User: The target is an HNH domain-containing protein from the Chryseobacterium group: MNFNSTEKEIIQKYLSKEILDWSDDELKPIRDKIKHTLKVFWQEQCCYCNRGMEDEFDMIIDIEHILPKSKFRDLTFNYMNLSLSCKRCNMKIKKEKIDFIIDILTAKIDFTDKTNYKFIHPNFDVYKANMHYVNATLDDKKFIKYLPKTPKGEFTYTYFSLDRIERSTFNEIQGVNKNLEDNTDSIPLDIFESLNEILKDV
The starting binder is a nanobody, numbered sequentially: QVQLVESGGGLVQPGGSLRLSCAASRSGLLFGFMGWYRQAPGKERESVASHDNEEGAKYADSVKGRFTISRDNAKNTVYLQMNSLKPEDTAVYYCTTVALPRPERSWGQGTQVTVSS
Where do they meet?

Expert: Every structure and outcome here is computed, not measured. The site spans the target's helical Asp74, Leu75, Tyr79, Met80 and Ile109, and loop residues including Asn78, Asp110 to Asp113 and Phe124. The binder's CDR2 meets Asp74, Asn78 and Ile109, while CDR1, CDR3 and framework Tyr37 surround the Asp110 loop. The best design so far is the baseline.

User: Does Pro103Ile + Arg105Tyr strengthen the binder's predicted hold?

Expert: No, predicted binding is far weaker, with no reliable pose. In CDR3, Pro103 rests on target Met80 and Phe124, while Arg105 forms a salt bridge with target Asp110 and hydrogen-bonds to Thr112. Tyrosine lacks that charge, though either mutation could be responsible.

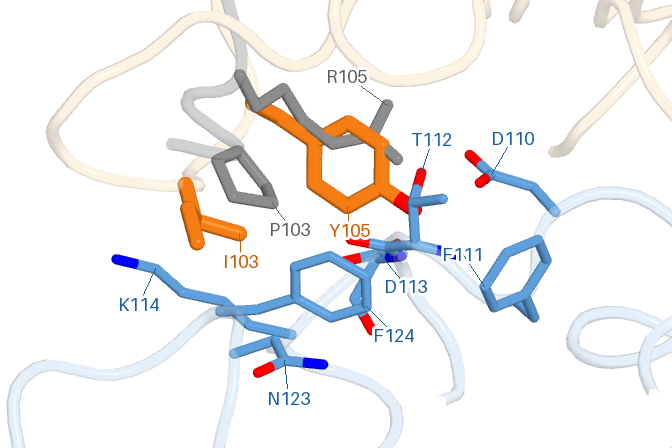
Pro103Ile + Arg105Tyr overlaid on the baseline pose near target Asp110 and Phe124, with old side chains gray, new ones orange and target residues blue. Dashes in these pictures mark polar contacts in a single prediction; the text counts only contacts that most of the models share.

User: Would Phe33Trp + Tyr59Arg + Arg105Ser be expected to raise or lower binding?

Expert: Lower it sharply, most likely, and no convincing pose emerges. CDR1's Phe33 lies against target Asp110 and Thr112, and CDR2's Tyr59 only grazes target Ile109. Tryptophan may crowd the loop, but the salt bridge is also removed.

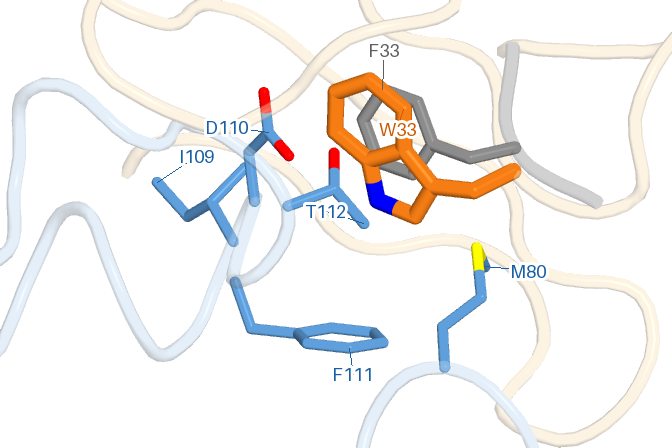
Phe33Trp overlaid on the baseline pose beside target Asp110 and Thr112.

User: Is Ser50Arg + Leu100Asn + Pro101Asn beneficial, detrimental or neutral?

Expert: Strongly detrimental in the prediction, leaving the pose uncertain. CDR2's Ser50 hydrogen-bonds to the target's Ile109 backbone, where arginine may be too bulky. In CDR3, Leu100 covers target Tyr79 and Met80, and Pro101 brushes Tyr79. The three effects cannot be separated.

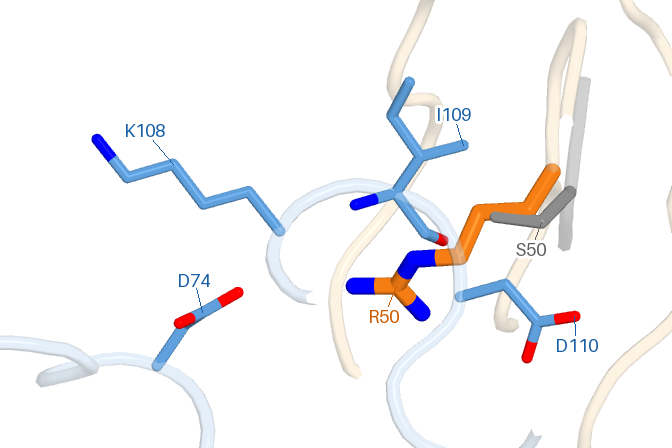
Ser50Arg near target Ile109 and Asp110.

User: What does Pro101Tyr do to the interaction?

Expert: It is predicted to loosen it greatly, with no dependable pose. Pro101 hardly meets the target, so contacts don't explain this. Its rigid ring may shape CDR3.

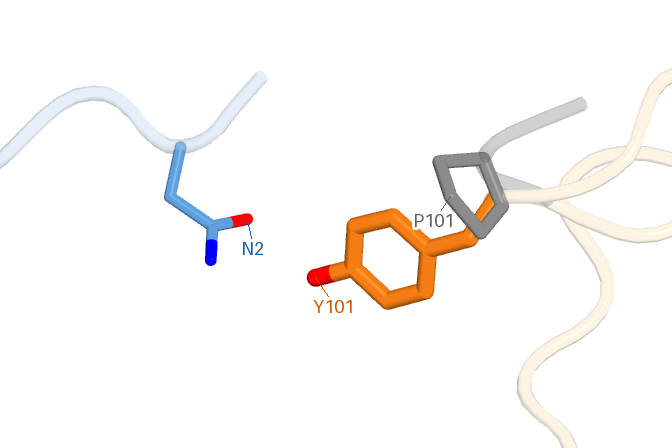
Pro101Tyr overlaid on the baseline pose near target Asn2.

User: Is Gly32Arg + Leu100Arg predicted to strengthen binding?

Expert: No, predicted binding stays roughly level. CDR1's Arg32 rests against target Met80, which glycine only skimmed, while Arg100 leaves Met80 and just grazes Tyr79. Binder Asp52 and Glu55 lose their hydrogen bonds to target Asn78. Gains and losses may cancel.

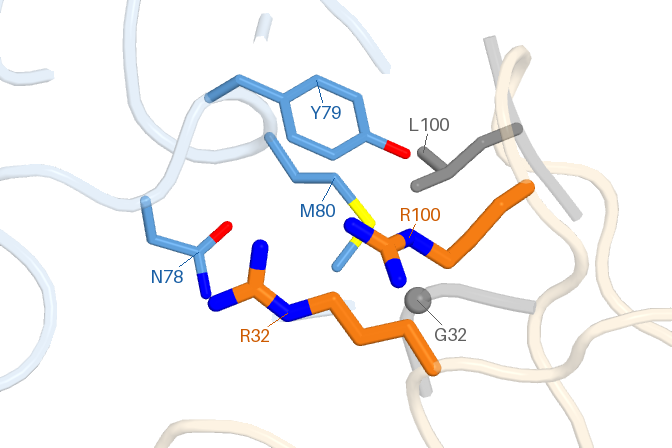
Gly32Arg + Leu100Arg beside target Asn78, Tyr79 and Met80.

User: Which way would Arg105Asn be expected to move binding?

Expert: Far down, most likely, with no trustworthy pose. This isolates position 105. Asparagine is short and neutral, so it probably cannot replace arginine's salt bridge to target Asp110 or its reach to Thr112 and Asp113.

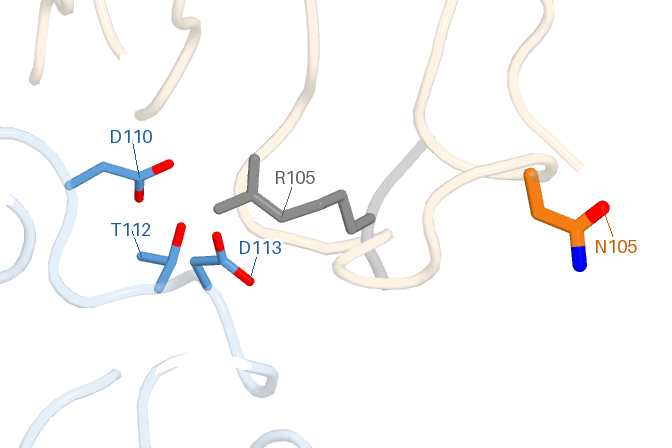
Arg105Asn overlaid on the baseline pose beside target Asp110, Thr112 and Asp113.

User: How would you label Phe33Tyr + Asp52Asn + Glu54Arg?

Expert: Detrimental, by prediction, and the binder shifts. Tyr33 has no stable contact where phenylalanine met target Asp110 and Thr112. In CDR2, Asn52 gives up aspartate's hydrogen bond to target Asn78, and position 54 drifts from Asn78's edge toward target Gln45, Val126 and Lys128. Making CDR2 more positive may contribute.

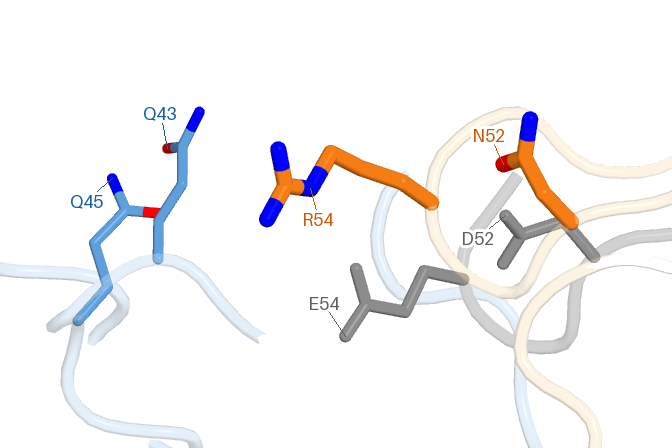
Glu54Arg + Asp52Asn near target Gln43 and Gln45, with the old binder overlaid on the new pose.

User: Say what Asp52Phe + Val98Leu + Arg105Tyr does.

Expert: It is expected to loosen the interaction severely, and no reliable pose remains. The mutations remove polar partners of target Asn78 and Asp110, and enlarge CDR3's Val98 against target Met80 and Thr112. Losing the charge at 105 could suffice.

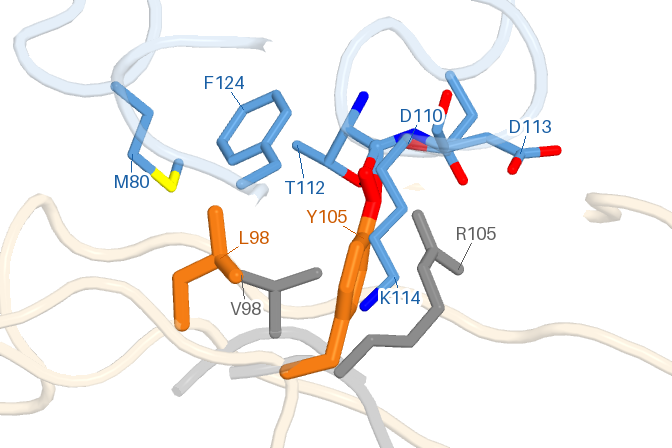
Arg105Tyr + Val98Leu near target Met80, Asp110 and Thr112.

User: Does Phe33Ile + Glu54Gln improve the modelled hold?

Expert: Yes, predicted binding strengthens, making this the baseline. Ile33 keeps target Asp110 and Thr112 and adds Phe111, while Gln54 lightly touches target Phe77, Asn78 and Tyr79. Binder Val98 eases off target Thr112, and Pro103 off Met80. Shedding a negative charge near an acidic site may help, but neither mutation is isolated.

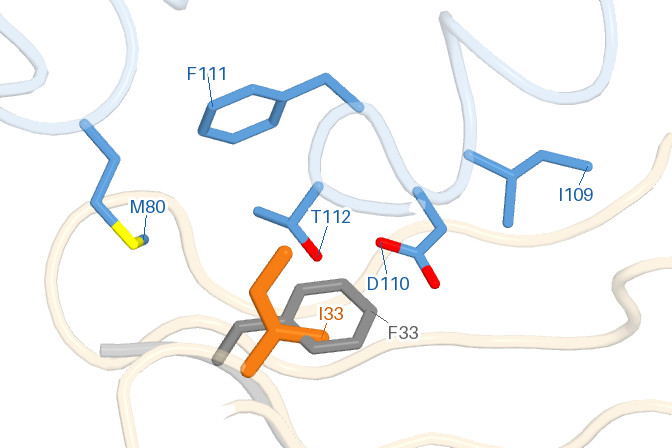
Phe33Ile beside target Asp110, Phe111 and Thr112.

User: Would Pro103Tyr be expected to raise or lower binding?

Expert: Raise it, most likely, and it joins the baseline. Proline now meets only target Phe124, whereas tyrosine's larger ring spans Met80, Asn123 and Phe124. Binder Gln54 also settles against target Asn78 and Tyr79, hydrogen-bonding to Asn78. Both changes may contribute.

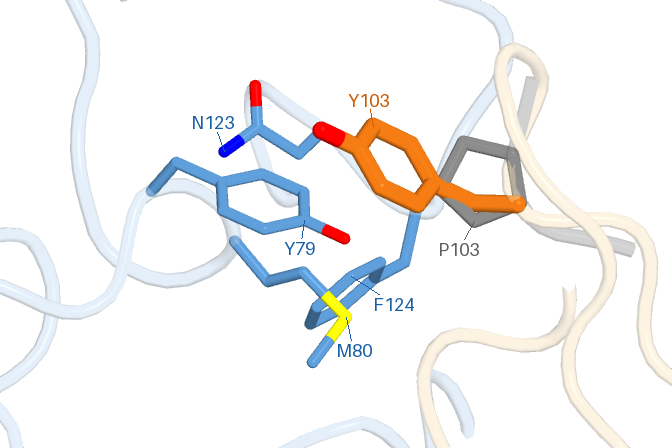
Pro103Tyr among target Met80, Asn123 and Phe124.

User: Choose a label for Arg105Lys.

Expert: Detrimental, as modelled. Lysine keeps the salt bridge to target Asp110 and one hydrogen bond to Thr112, but loses the one to its backbone. Binder Tyr37 and Gln54 lose hydrogen bonds to target Asp113 and Asn78 respectively, although binder Arg45 pairs with Asp113. Charge seems to preserve the pose.

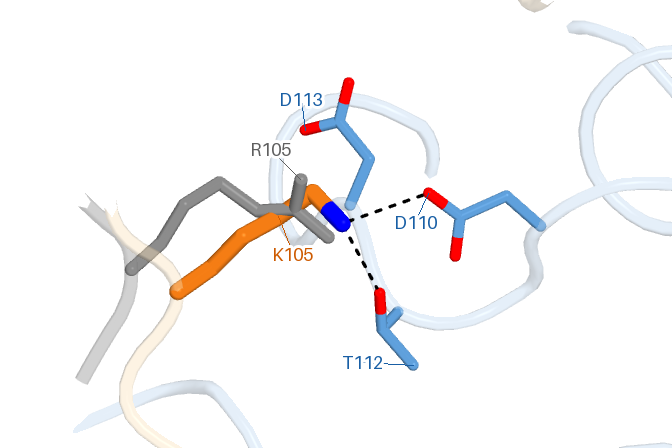
Arg105Lys beside target Asp110, Thr112 and Asp113.

User: What does reverting with Ile33Phe do?

Expert: Nothing notable is predicted, so Ile33 stays. Both side chains lie against target Asp110 and Thr112, and binder Tyr103 adds target Tyr79. Either hydrophobic shape seems to fit.

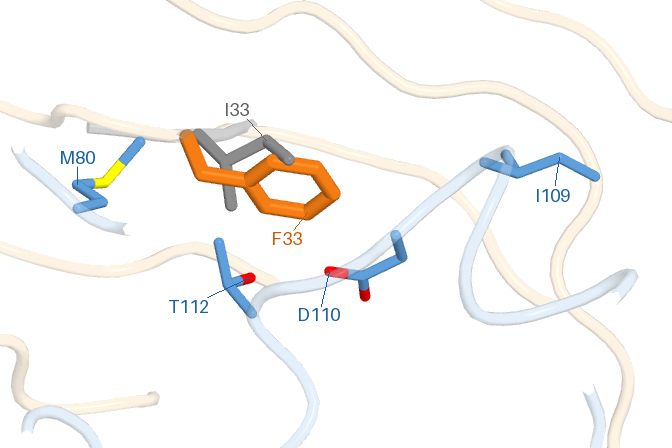
Ile33Phe beside target Asp110 and Thr112.

User: Is Ile33Ser + Arg105Asn predicted to strengthen binding?

Expert: No, computed binding falls steeply, without a credible pose. Serine offers less surface to target Asp110 and Thr112, but Arg105Asn has already proved disruptive alone, so this says little about position 33.

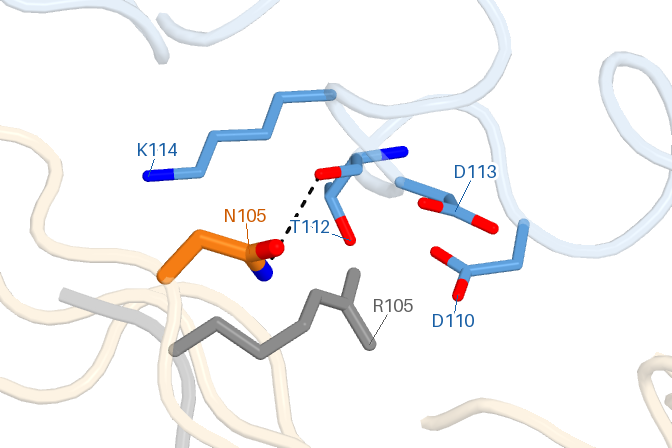
Arg105Asn near target Asp110, Thr112 and Asp113.

User: Would Tyr103Leu + Arg105Lys raise or lower predicted binding?

Expert: Lower it, most likely. Leucine retains tyrosine's contacts with target Met80, Asn123 and Phe124. The lost hydrogen bonds, to target Asn78, Asp113 and the Thr112 backbone, match those lost with Arg105Lys alone, so lysine may explain the drop.

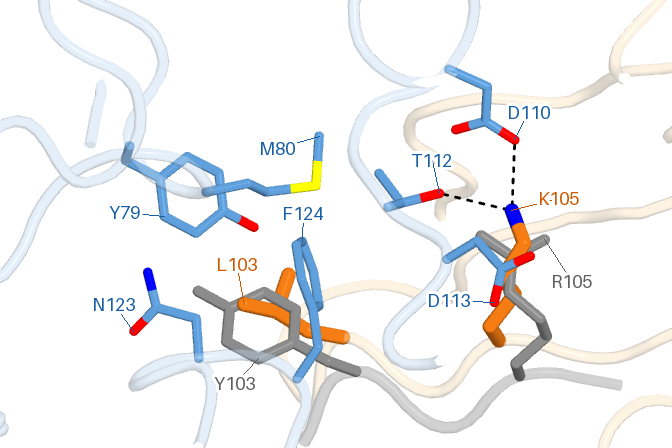
Tyr103Leu + Arg105Lys near target Met80, Asp110 and Phe124.

User: Is Ser50Gly beneficial, detrimental or neutral?

Expert: Predicted to be detrimental. Glycine loses serine's packing and backbone hydrogen bond at target Ile109, and binder Gln54 and Leu100 slip off target Tyr79. The hydroxyl seems useful in this baseline.

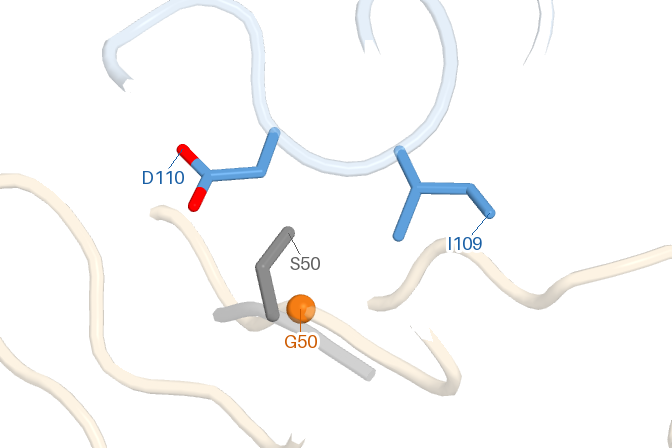
Ser50Gly beside target Ile109 and Asp110.

User: How does Tyr103Asn affect the interaction?

Expert: It is expected to hold about level, so Tyr103 stays. Asparagine gives up target Met80 but keeps Phe124 and hydrogen-bonds to the Asn123 backbone. That bond may compensate for its smaller surface.

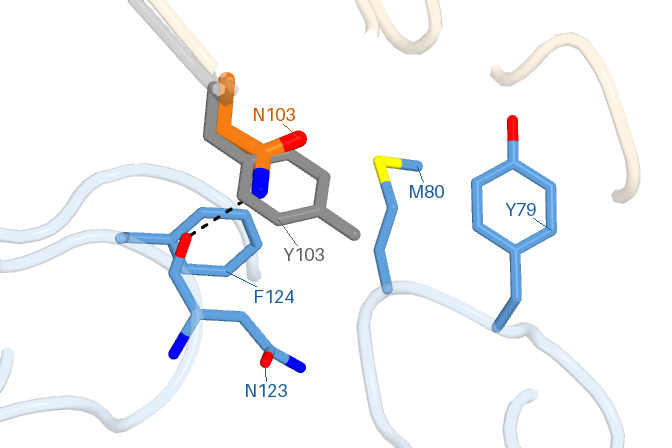
Tyr103Asn near target Met80, Asn123 and Phe124.

User: Does Asp52Glu + Val98Glu + Tyr103Phe tighten the computed hold?

Expert: No, predicted binding is much weaker and the pose unresolved. Glu52 lengthens a partner of target Asn78, and Phe103 drops a hydroxyl near target Asn123. Glu98 replaces a valine grazing target Thr112, so repulsion from the acidic loop is plausible, though not isolated.

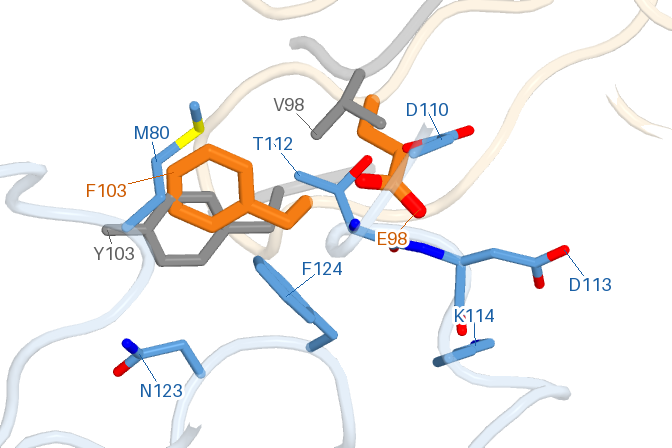
Tyr103Phe + Val98Glu overlaid on the baseline pose near target Asp110, Thr112 and Phe124.

User: Would Ile33Phe + Ser50Gly + Arg105Lys be expected to raise or lower binding?

Expert: Raise it, most likely, and it becomes the baseline, although singly these are neutral or harmful. Phe33 keeps target Asp110 and Thr112, Gly50 loses the bond to target Ile109, and Lys105 keeps the salt bridge. Binder Val98 regains target Thr112, and Tyr37 loses its bond to Asp113. Unlike with Arg105Lys alone, binder Gln54 stays bonded to target Asn78. The contacts don't fully explain the gain.

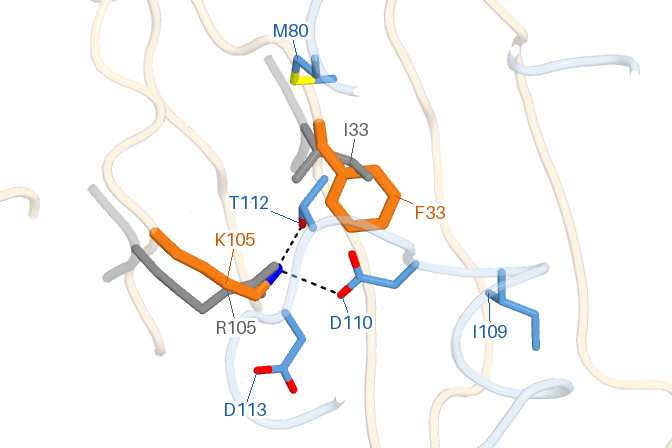
Arg105Lys + Ile33Phe near target Asp110, Thr112 and Asp113.

User: Which design is best overall?

Expert: That last variant: QVQLVESGGGLVQPGGSLRLSCAASRSGLLFGFMGWYRQAPGKERESVAGHDNQEGAKYADSVKGRFTISRDNAKNTVYLQMNSLKPEDTAVYYCTTVALPRYEKSWGQGTQVTVSS
It differs from the start by Ser50Gly + Glu54Gln + Pro103Tyr + Arg105Lys, and is predicted to bind far better, with a confidently modelled interface.

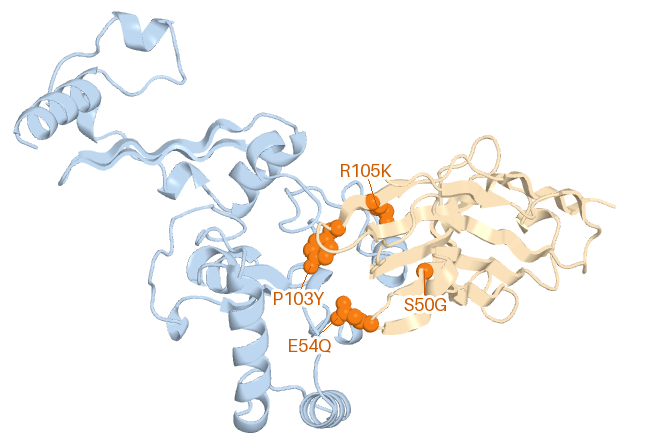
The final complex, with the target pale blue, the binder pale orange and side chains that differ from the start as orange spheres.

User: What does this target want from a binder?

Expert: The predictions favor a long, positive side chain at binder position 105, paired with target Asp110, with Tyr37 and a hydrophobic Phe or Ile at 33 against the same loop. At 103 they favor tyrosine across target Met80, Asn123 and Phe124, or asparagine bonding to the backbone there. In CDR2, the best design has Asp52 and Gln54 hydrogen-bonded to target Asn78, and Lys58 paired with target Asp74.

They disfavor neutral residues at 105, tyrosine in place of Pro101 and, less certainly, bulk at 50 or acid at 98. Gly50 and Lys105 are favored only together, alongside Phe33, so mutations need judging in combination as well as singly.